Reading the interface of a minibinder against a D-alanyl-D-alanine carboxypeptidase

The starting design is an 88-residue minibinder that rests its fourth helix and the preceding loop against D-alanyl-D-alanine carboxypeptidase from Imtechella halotolerans.

Target sequence: MSQHKYSLDELTGKADVPLYGKNIQLRKQAYDAFVKMRAAASKDGIAIQIVSSYRGYARQKAIWERKYANFRKQGFSPEETVYKIMEYSTIPGTSRHHWGTDIDIIDANQPYKGDPLESDKFHGDGPFCALKEWMDLHANTFGFYLVYTDNDKRTGFYYEPWHYTYLPLSEGMLNEVENLPLSEVFQVEGLSGKEVFNEDFMRKYMDTFILGINSKLLKRDEF

Starting binder: MKLKDLSKEEIEQIAKKVMNEFDKDDSADVDEVMSDLSDVVSDYKETKDVDSLLNNFASVVFEHVTGDKTSDGTDDYAINKLLDALEE

Backbone model:
Amino acid sequence: MSQHKYSLDELTGKADVPLYGKNIQLRKQAYDAFVKMRAAASKDGIAIQIVSSYRGYARQKAIWERKYANFRKQGFSPEETVYKIMEYSTIPGTSRHHWGTDIDIIDANQPYKGDPLESDKFHGDGPFCALKEWMDLHANTFGFYLVYTDNDKRTGFYYEPWHYTYLPLSEGMLNEVENLPLSEVFQVEGLSGKEVFNEDFMRKYMDTFILGINSKLLKRDEF
Amino acid sequence: MKLKDLSKEEIEQIAKKVMNEFDKDDSADVDEVMSDLSDVVSDYKETKDVDSLLNNFASVVFEHVTGDKTSDGTDDYAINKLLDALEE
């Protein structure tokens, strides 16, 4: 008897998922929580703005293929190219943004220059420092948790002070991804660099990157 | 949605809008972007291949404004801005 709550296509960004809010694009439960959080932040002068939320497989593949082509033009091998992309980008099919539970946010009240998603913009005199402080105090009350923490013991992607997940939904989705055959999680058809994705690579990527997140997001011990 | 009916002037306005979001110190050169887009526009007028137009347009614009070392979130935001402008 199958206990799967989500289809493979839903987990890998290939399903037509009901998403709520034109400039929000989250699953219903995450959307409702986000709207409450945004309203609470607004009372404190913080204008939470989503710059990225749901991201389908095709979108993630477009990002991947552009970067792949550019690194290849620089003379890097396929393997070197894959590892260079992974410093900044997820492998299509594996992104948490495919779930409709994750957000990248800034403060719409604050002007900025260039790339808004840089960690120094969220600290010190950076334009989003007040947003980061507000989220540190309040996001968990609404079910939102930082994903890629500033913890030197964490593996995987660099620190992302802008990236939060709605844990009440994403916890179950991560569980189902962990229980899938790795060949199903990696959606390699037509993907540049796919020859690099052997079984050892996929297992290391699962352990290092997919699971290299805030420990509060991993299965809790209920002993 | 009017993706395949865009004039060269409309494509330029879209590119400027995306560049303005991400290159606020004016380091990107609009004339250079339009030079790189000239073949993209010519190919589209000949083939009417909307998917090729979108891919090539995004490639040229991202080369000038986001680069290879930006997070997925920044790349996604830039693509969304491009798509929003193309759907007007």
């Amino acid at each position: 008897m199958s206990q799967h709550k989500y289809s493979l296509d839903e987990l890998t960004g290939k399903a037509d998922v009901p998403l709520y809010g034109k400039n929000i694009q989250l699953r219903k439960q995450a959307y409702d929580a986000f709207v409450k959080m945004r309203a609470a932040a607004s009372k404190d002068g913080i204008a939470i703005q989503i710059v990225s939320s749901y991201r389908g497989y095709a979108r993630q593949k477009a990002i991947w293929e552009r970067k792949y082509a550019n690194f290849r033009k620089q003379g890097f091998s396929p393997e070197e190219t894959v590892y260079k992309i992974m410093e900044y980008s997820t492998i299509p099919g594996t992104s948490r943004h495919h779930w409709g539970t994750d957000i990248d946010i800034i403060d719409a009240n604050q002007p900025y220059k260039g790339d808004p998603l840089e960690s120094d913009k969220f600290h010190g005199d950076g334009p989003f420092c007040a947003l980061k402080e507000w989220m540190d105090l309040h996001a968990n009350t609404f079910g939102f948790y930082l994903v890629y923490t500033d913890n030197d013991k964490r593996t995987g992607f660099y620190y992302e002070p802008w990236h939060y997940t709605y844990l009440p939904l994403s916890e179950g989705m991560l569980n189902e991804v962990e229980n899938l055959p790795l060949s199903e999680v990696f959606q390699v058809e037509g993907l540049s660099g796919k020859e690099v994705f052997n079984e050892d690579f996929m297992r290391k990527y699962m352990d290092t990157f997919i699971l290299g997140i805030n420990s509060k997001l991993l299965k809790r011990d209920e002993f | 949605m009017k993706l395949k009916d865009l004039s060269k002037e409309e494509i330029e306005q879209i590119a400027k809008k995306v560049m303005n979001e991400f290159d606020k110190d004016d380091s990107a050169d609009v004339d250079e972007v339009m030079s790189d887009l000239s073949d993209v526009v010519s190919d589209y007028k000949e083939t009417k291949d909307v998917d090729s137009l979108l891919n090539n347009f995004a490639s040229v614009v991202f080369e000038h404004v986001t680069g290879d070392k930006t997070s997925d979130g920044t790349d996604d935001y830039a693509i969304n801005k491009l798509l929003d402008a193309l759907e007007e």

Along that helix, binder D72, D75 and D76 face a basic patch formed by target R55, R59, R66 and K67. From the first helix, binder F22 leans on target P116. Every structure here, and every gain, loss or tie, is a computational estimate rather than a measurement.

1. Problem: In the fourth helix, binder G73 grazes target V51, S52, R55, D104 and L117, while Y77 hydrogen-bonds to target Q49 and rests on V51. Does predicted binding get worse or better with G73R+Y77K? Solution: Far worse, most likely. No reliable placement emerges. Arginine may not fit where glycine sat, though losing the tyrosine could also matter. The starting design stays.

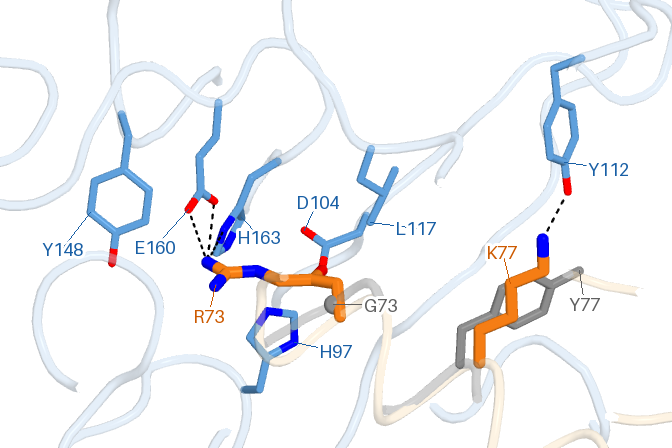
G73R+Y77K near target H97, D104, Y112 and L117, with old side chains gray, new ones orange and target residues blue. Here and below, any dashes link polar atoms that lie close in one sampled model; the text counts only contacts that most of the models share.

2. Problem: Binder F22 lies against target P116, and F62, in the third helix, against target R66. Is modelled binding diminished in the F22Q+F62W variant? Solution: Yes, diminished, so it is dropped. The glutamine meets target G114, and the tryptophan only brushes G114 and D115. Losing the ring against proline is a plausible cost, but neither swap is tested alone.

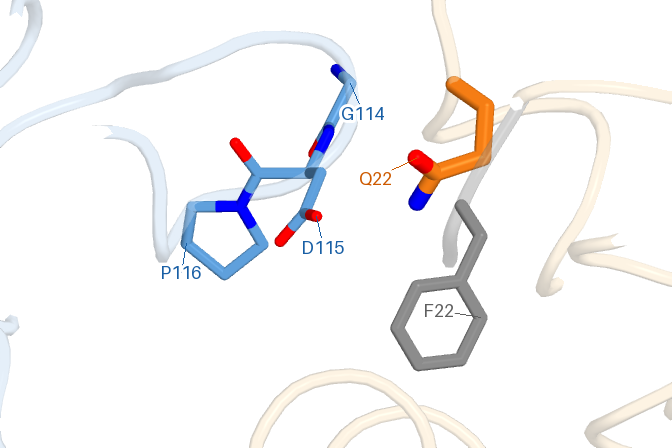
F22Q beside target G114, D115 and P116.

3. Problem: Binder loop residue K24 skims target K113 and G114, and G73 sits near target R55 and D104. Is K24A+G73S predicted to retain less affinity than the best design so far? Solution: No, about the same, and it is not kept. Alanine has no lasting contact, while serine hydrogen-bonds to target R55 and D104. A small polar side chain apparently fits at 73, without clear benefit.

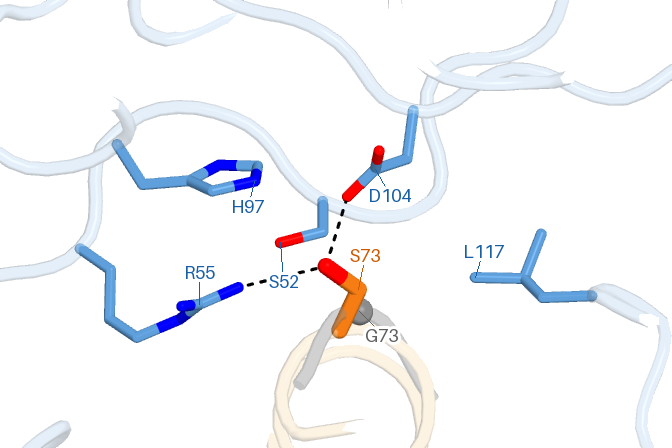
G73S among target S52, R55, H97, D104 and L117.

4. Problem: Binder loop residue K69 rests on target Y88, and helical T74 hydrogen-bonds to target D115. Does K69W+T74N retain, exceed or fall short of the computed binding of the best design so far? Solution: It roughly retains it, and is set aside. Tryptophan only grazes target R66; asparagine keeps the bond to target D115 and touches L117. Contacts gained elsewhere may offset those that binder D68 loses.

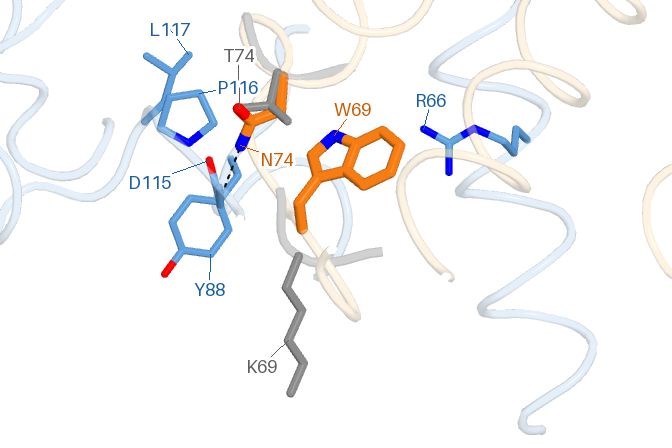
K69W+T74N with target R66, Y88, D115 and L117.

5. Problem: Binder E87, near the end of the fourth helix, has no persistent target contact. Would E87D be expected to raise or lower binding? Solution: Neither, most likely, so E87 stays. Aspartate finds no partner either, which probably explains why shortening this acid matters little.

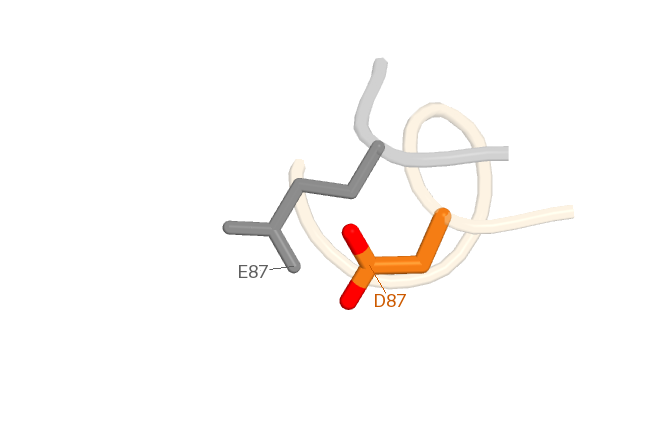
E87D, with no target residue close enough to draw.

6. Problem: Binder D76 forms salt bridges with target R55 and R59 and a hydrogen bond with S52; L83, farther along the binder helix, brushes target R59. Is D76S+L83F predicted to be affinity-enhancing, affinity-reducing or neutral? Solution: Neutral, and it is not adopted. Serine hydrogen-bonds to target R55, and phenylalanine hardly reaches R59. A small polar residue seems an adequate substitute for the acid.

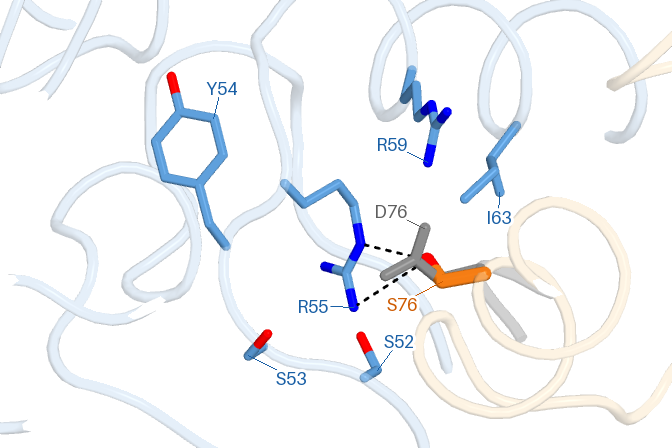
D76S with target S52, R55 and R59.

7. Problem: Binder D72 pairs with target R55 and hydrogen-bonds to Q60, S89, T90 and the Y88 backbone; binder D76 engages target S52, R55 and R59. Does computed binding get worse or better with D72M+D76F? Solution: Worse, so both acids stay. Both new side chains lie against target R55, Q60 and I63. The backbone bond survives, but their side-chain polar links vanish, as does binder N80's bond to target R59. Bulky nonpolar groups probably suit this charged patch poorly.

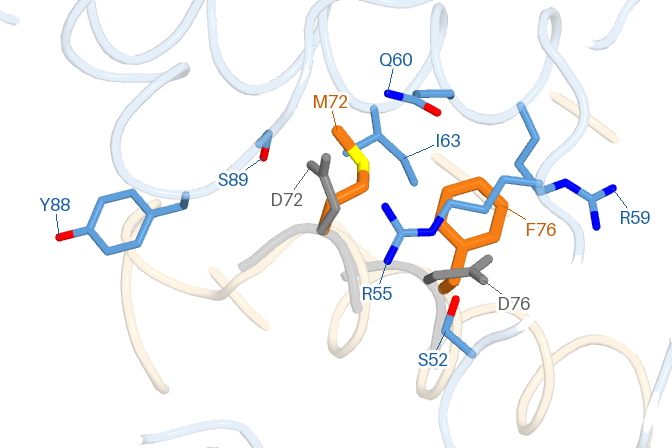
D72M+D76F among target R55, R59, Q60, I63 and S89.

8. Problem: Binder K24 lightly touches target K113 and G114. Is predicted binding diminished in the K24E variant? Solution: No, it is about level, and K24 stays. Glutamate settles against both residues but approaches the like-charged target E118, while binder D75 and D76 each lose a salt bridge. Gains and costs may cancel.

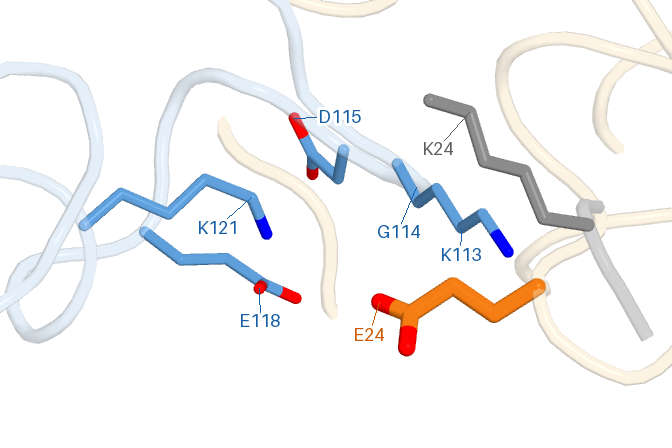
K24E near target K113, G114 and E118, with the old binder laid onto the new pose.

9. Problem: In the loop, binder G67 hydrogen-bonds through its backbone to target R66, while D76 bridges target R55 and R59. Does G67D+D76E retain less modelled affinity than the best design so far? Solution: Yes, less, and it is dropped. The new aspartate has no stable contact; glutamate keeps both salt bridges but loses the hydrogen bond to target S52. Either the loss of glycine's flexibility or the longer acid could be responsible.

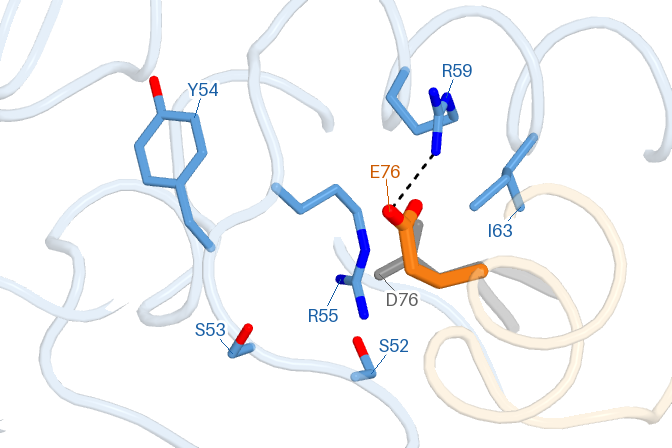
D76E with target S52, R55 and R59.

10. Problem: Binder D68 engages target R66, N70, F71 and Q74; S71, in the same binder loop, skims target K67, Y88, L117 and W162. Does D68V+S71Y retain, exceed or fall short of the predicted binding of the best design so far? Solution: It roughly retains it, and is not kept. Valine disengages, while tyrosine nestles against target Y88, E160 and W162. Perhaps the changes balance, or perhaps neither matters much.

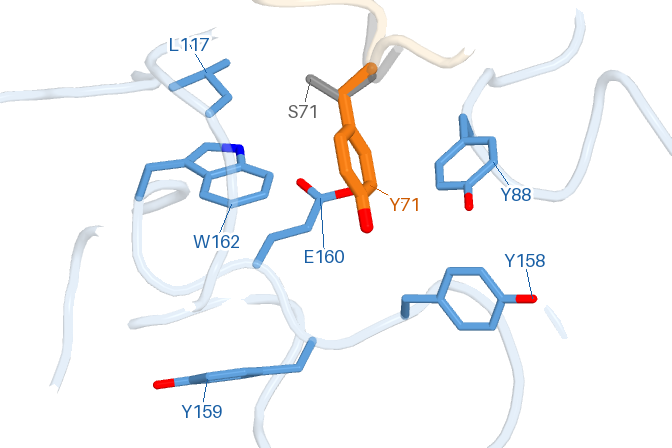
S71Y near target Y88, E160 and W162.

11. Problem: Binder D72 combines a salt bridge to target R55 with a web of hydrogen bonds. Would D72S be expected to raise or lower binding? Solution: Neither; it would likely leave binding unchanged, and D72 stays. Serine keeps the bonds to target Q60, S89 and the Y88 backbone. This suggests that the charge at 72 is dispensable when those bonds remain.

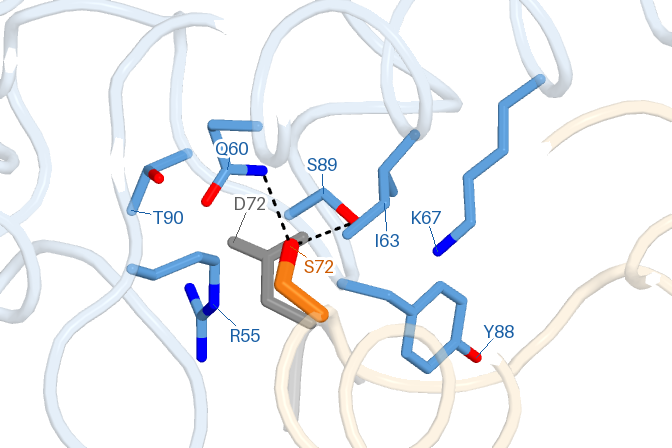
D72S among target R55, Q60, Y88, S89 and T90.

12. Problem: Binder S71 makes only glancing contacts, including target Y88 and W162, as L83 does with target R59. Is S71H+L83E computed to be affinity-enhancing, affinity-reducing or neutral? Solution: Neutral, and it is set aside. Histidine meets target Y88 and W162 and hydrogen-bonds to E160; glutamate pairs with target R59. Binder D75 loses its bridge to target K67, but the contacts do not fully explain the tie.

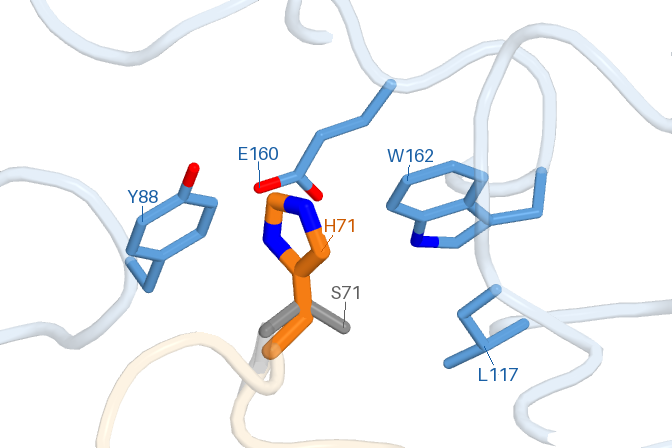
S71H with target Y88, L117, E160 and W162.

13. Problem: Binder F62 leans on target R66, and Y77 contacts target Q49 and V51. Does predicted binding get worse or better with F62M+Y77H? Solution: Better, most likely, and this becomes the best design so far. Methionine has no lasting contact. Histidine stays against target V51, adds a backbone-to-backbone bond with it and hydrogen-bonds to target Y112. Binder N55, S59 and T66 gain contacts, while D68 loses some. The smaller ring may seat more closely, or removing phenylalanine may let the third helix settle; the credit cannot be divided.

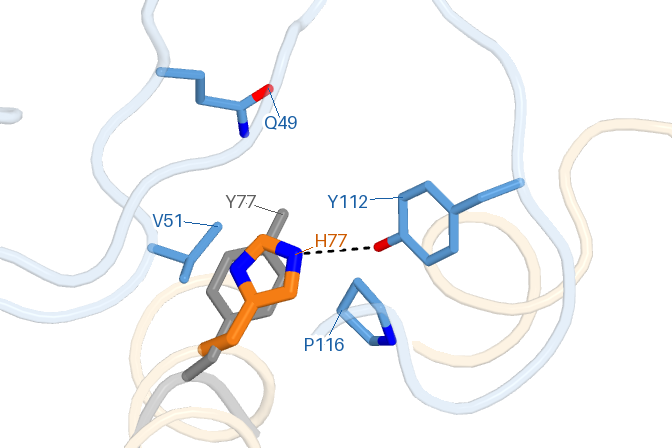
Y77H beside target Q49, V51, Y112 and P116.

14. Problem: Binder T74 touches and hydrogen-bonds to target D115. Is computed binding diminished in the T74I variant? Solution: Yes, diminished, so T74 stays. Isoleucine lies against target D115 and P116 without the hydrogen bond, and binder F22 loses its hold on target G114 and P116. Since asparagine kept that bond in a neutral variant, a polar partner for target D115 appears to matter.

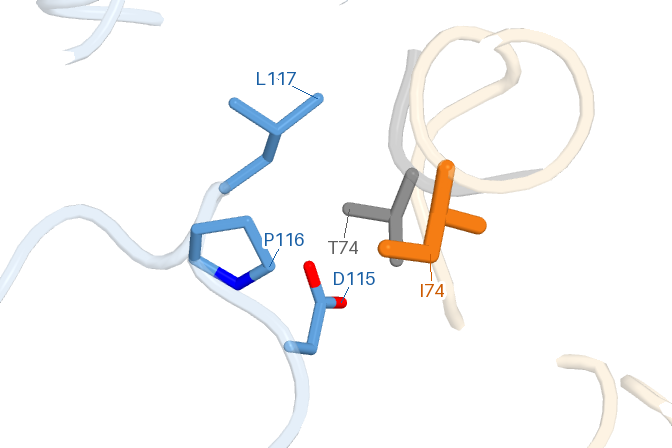
T74I beside target D115, P116 and L117.

15. Problem: Binder K69 lies along target Y88. Is the K69D variant expected to retain less affinity than the best design so far? Solution: No, it is predicted to hold more, and the swap is carried forward. Aspartate still touches target Y88 and forms a salt bridge with K67. Reversing the charge probably turns repulsion into attraction, which the earlier tryptophan could not supply.

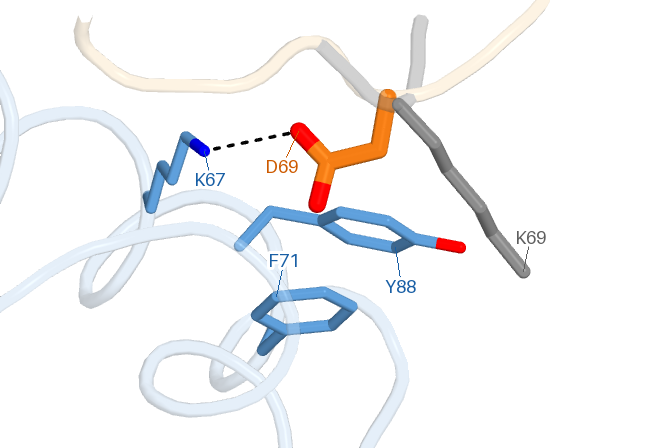
K69D with target K67, F71 and Y88.

16. Problem: Binder K24 now grazes target Y112, and S71 grazes target Y88 and L117. Does K24E+S71P retain, exceed or fall short of the modelled binding of the best design so far? Solution: It falls short and is dropped. Glutamate meets target K113 and G114, again near E118, and proline touches target L117 and W162. The binder shifts, and its E21 and F22 lose contacts with target Y112, G114 and P116. Proline's rigidity is a suspect, since K24E alone was neutral, though on an earlier design.

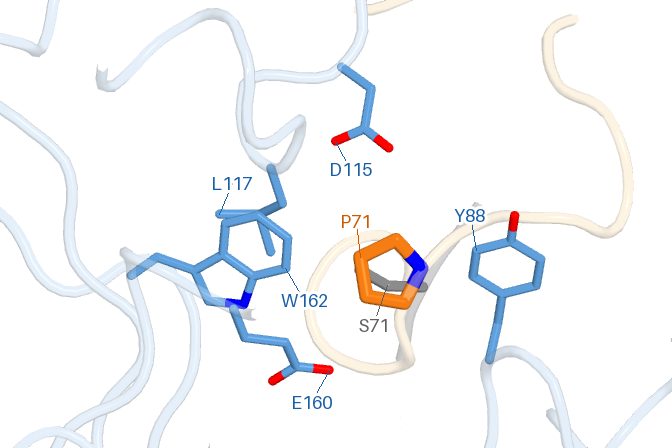
S71P near target Y88, L117 and W162.

The best design overall carries F62M+K69D+Y77H. It has a confidently modelled interface and is predicted to bind far better than the start.

Final binder: MKLKDLSKEEIEQIAKKVMNEFDKDDSADVDEVMSDLSDVVSDYKETKDVDSLLNNFASVVMEHVTGDDTSDGTDDHAINKLLDALEE

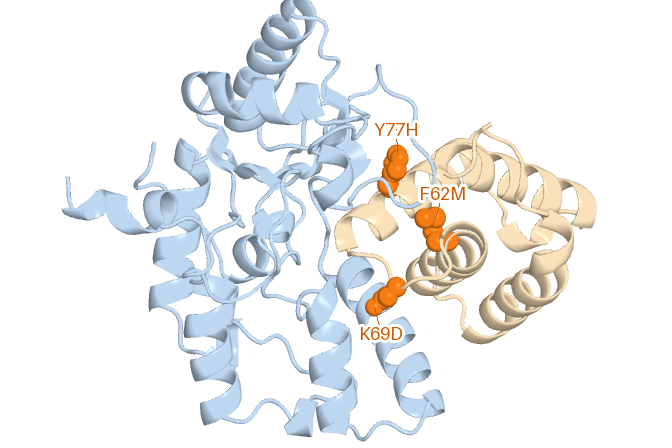
The final complex, target pale blue and binder pale orange, with the side chains of F62M+K69D+Y77H as orange spheres.

What does this target want from a binder? The predictions favor an acidic, polar face toward its basic patch: binder D69 opposite target K67, with binder D72, D75 and D76 meeting the arginines. Serine is tolerated at binder positions 72 and 76, each tried separately. They also favor a small residue at 73, a hydrogen-bonding side chain at 74, histidine at 77 together with methionine at 62, and probably binder F22 against target P116. Extra contacts from binder positions 71 and 83 bring no clear gain.

The predictions disfavor isoleucine at binder position 74. On the less certain evidence of paired swaps, they also advise against long basic residues at 73 and 77, bulky nonpolar ones at 72 and 76, G67D together with D76E, and proline at 71.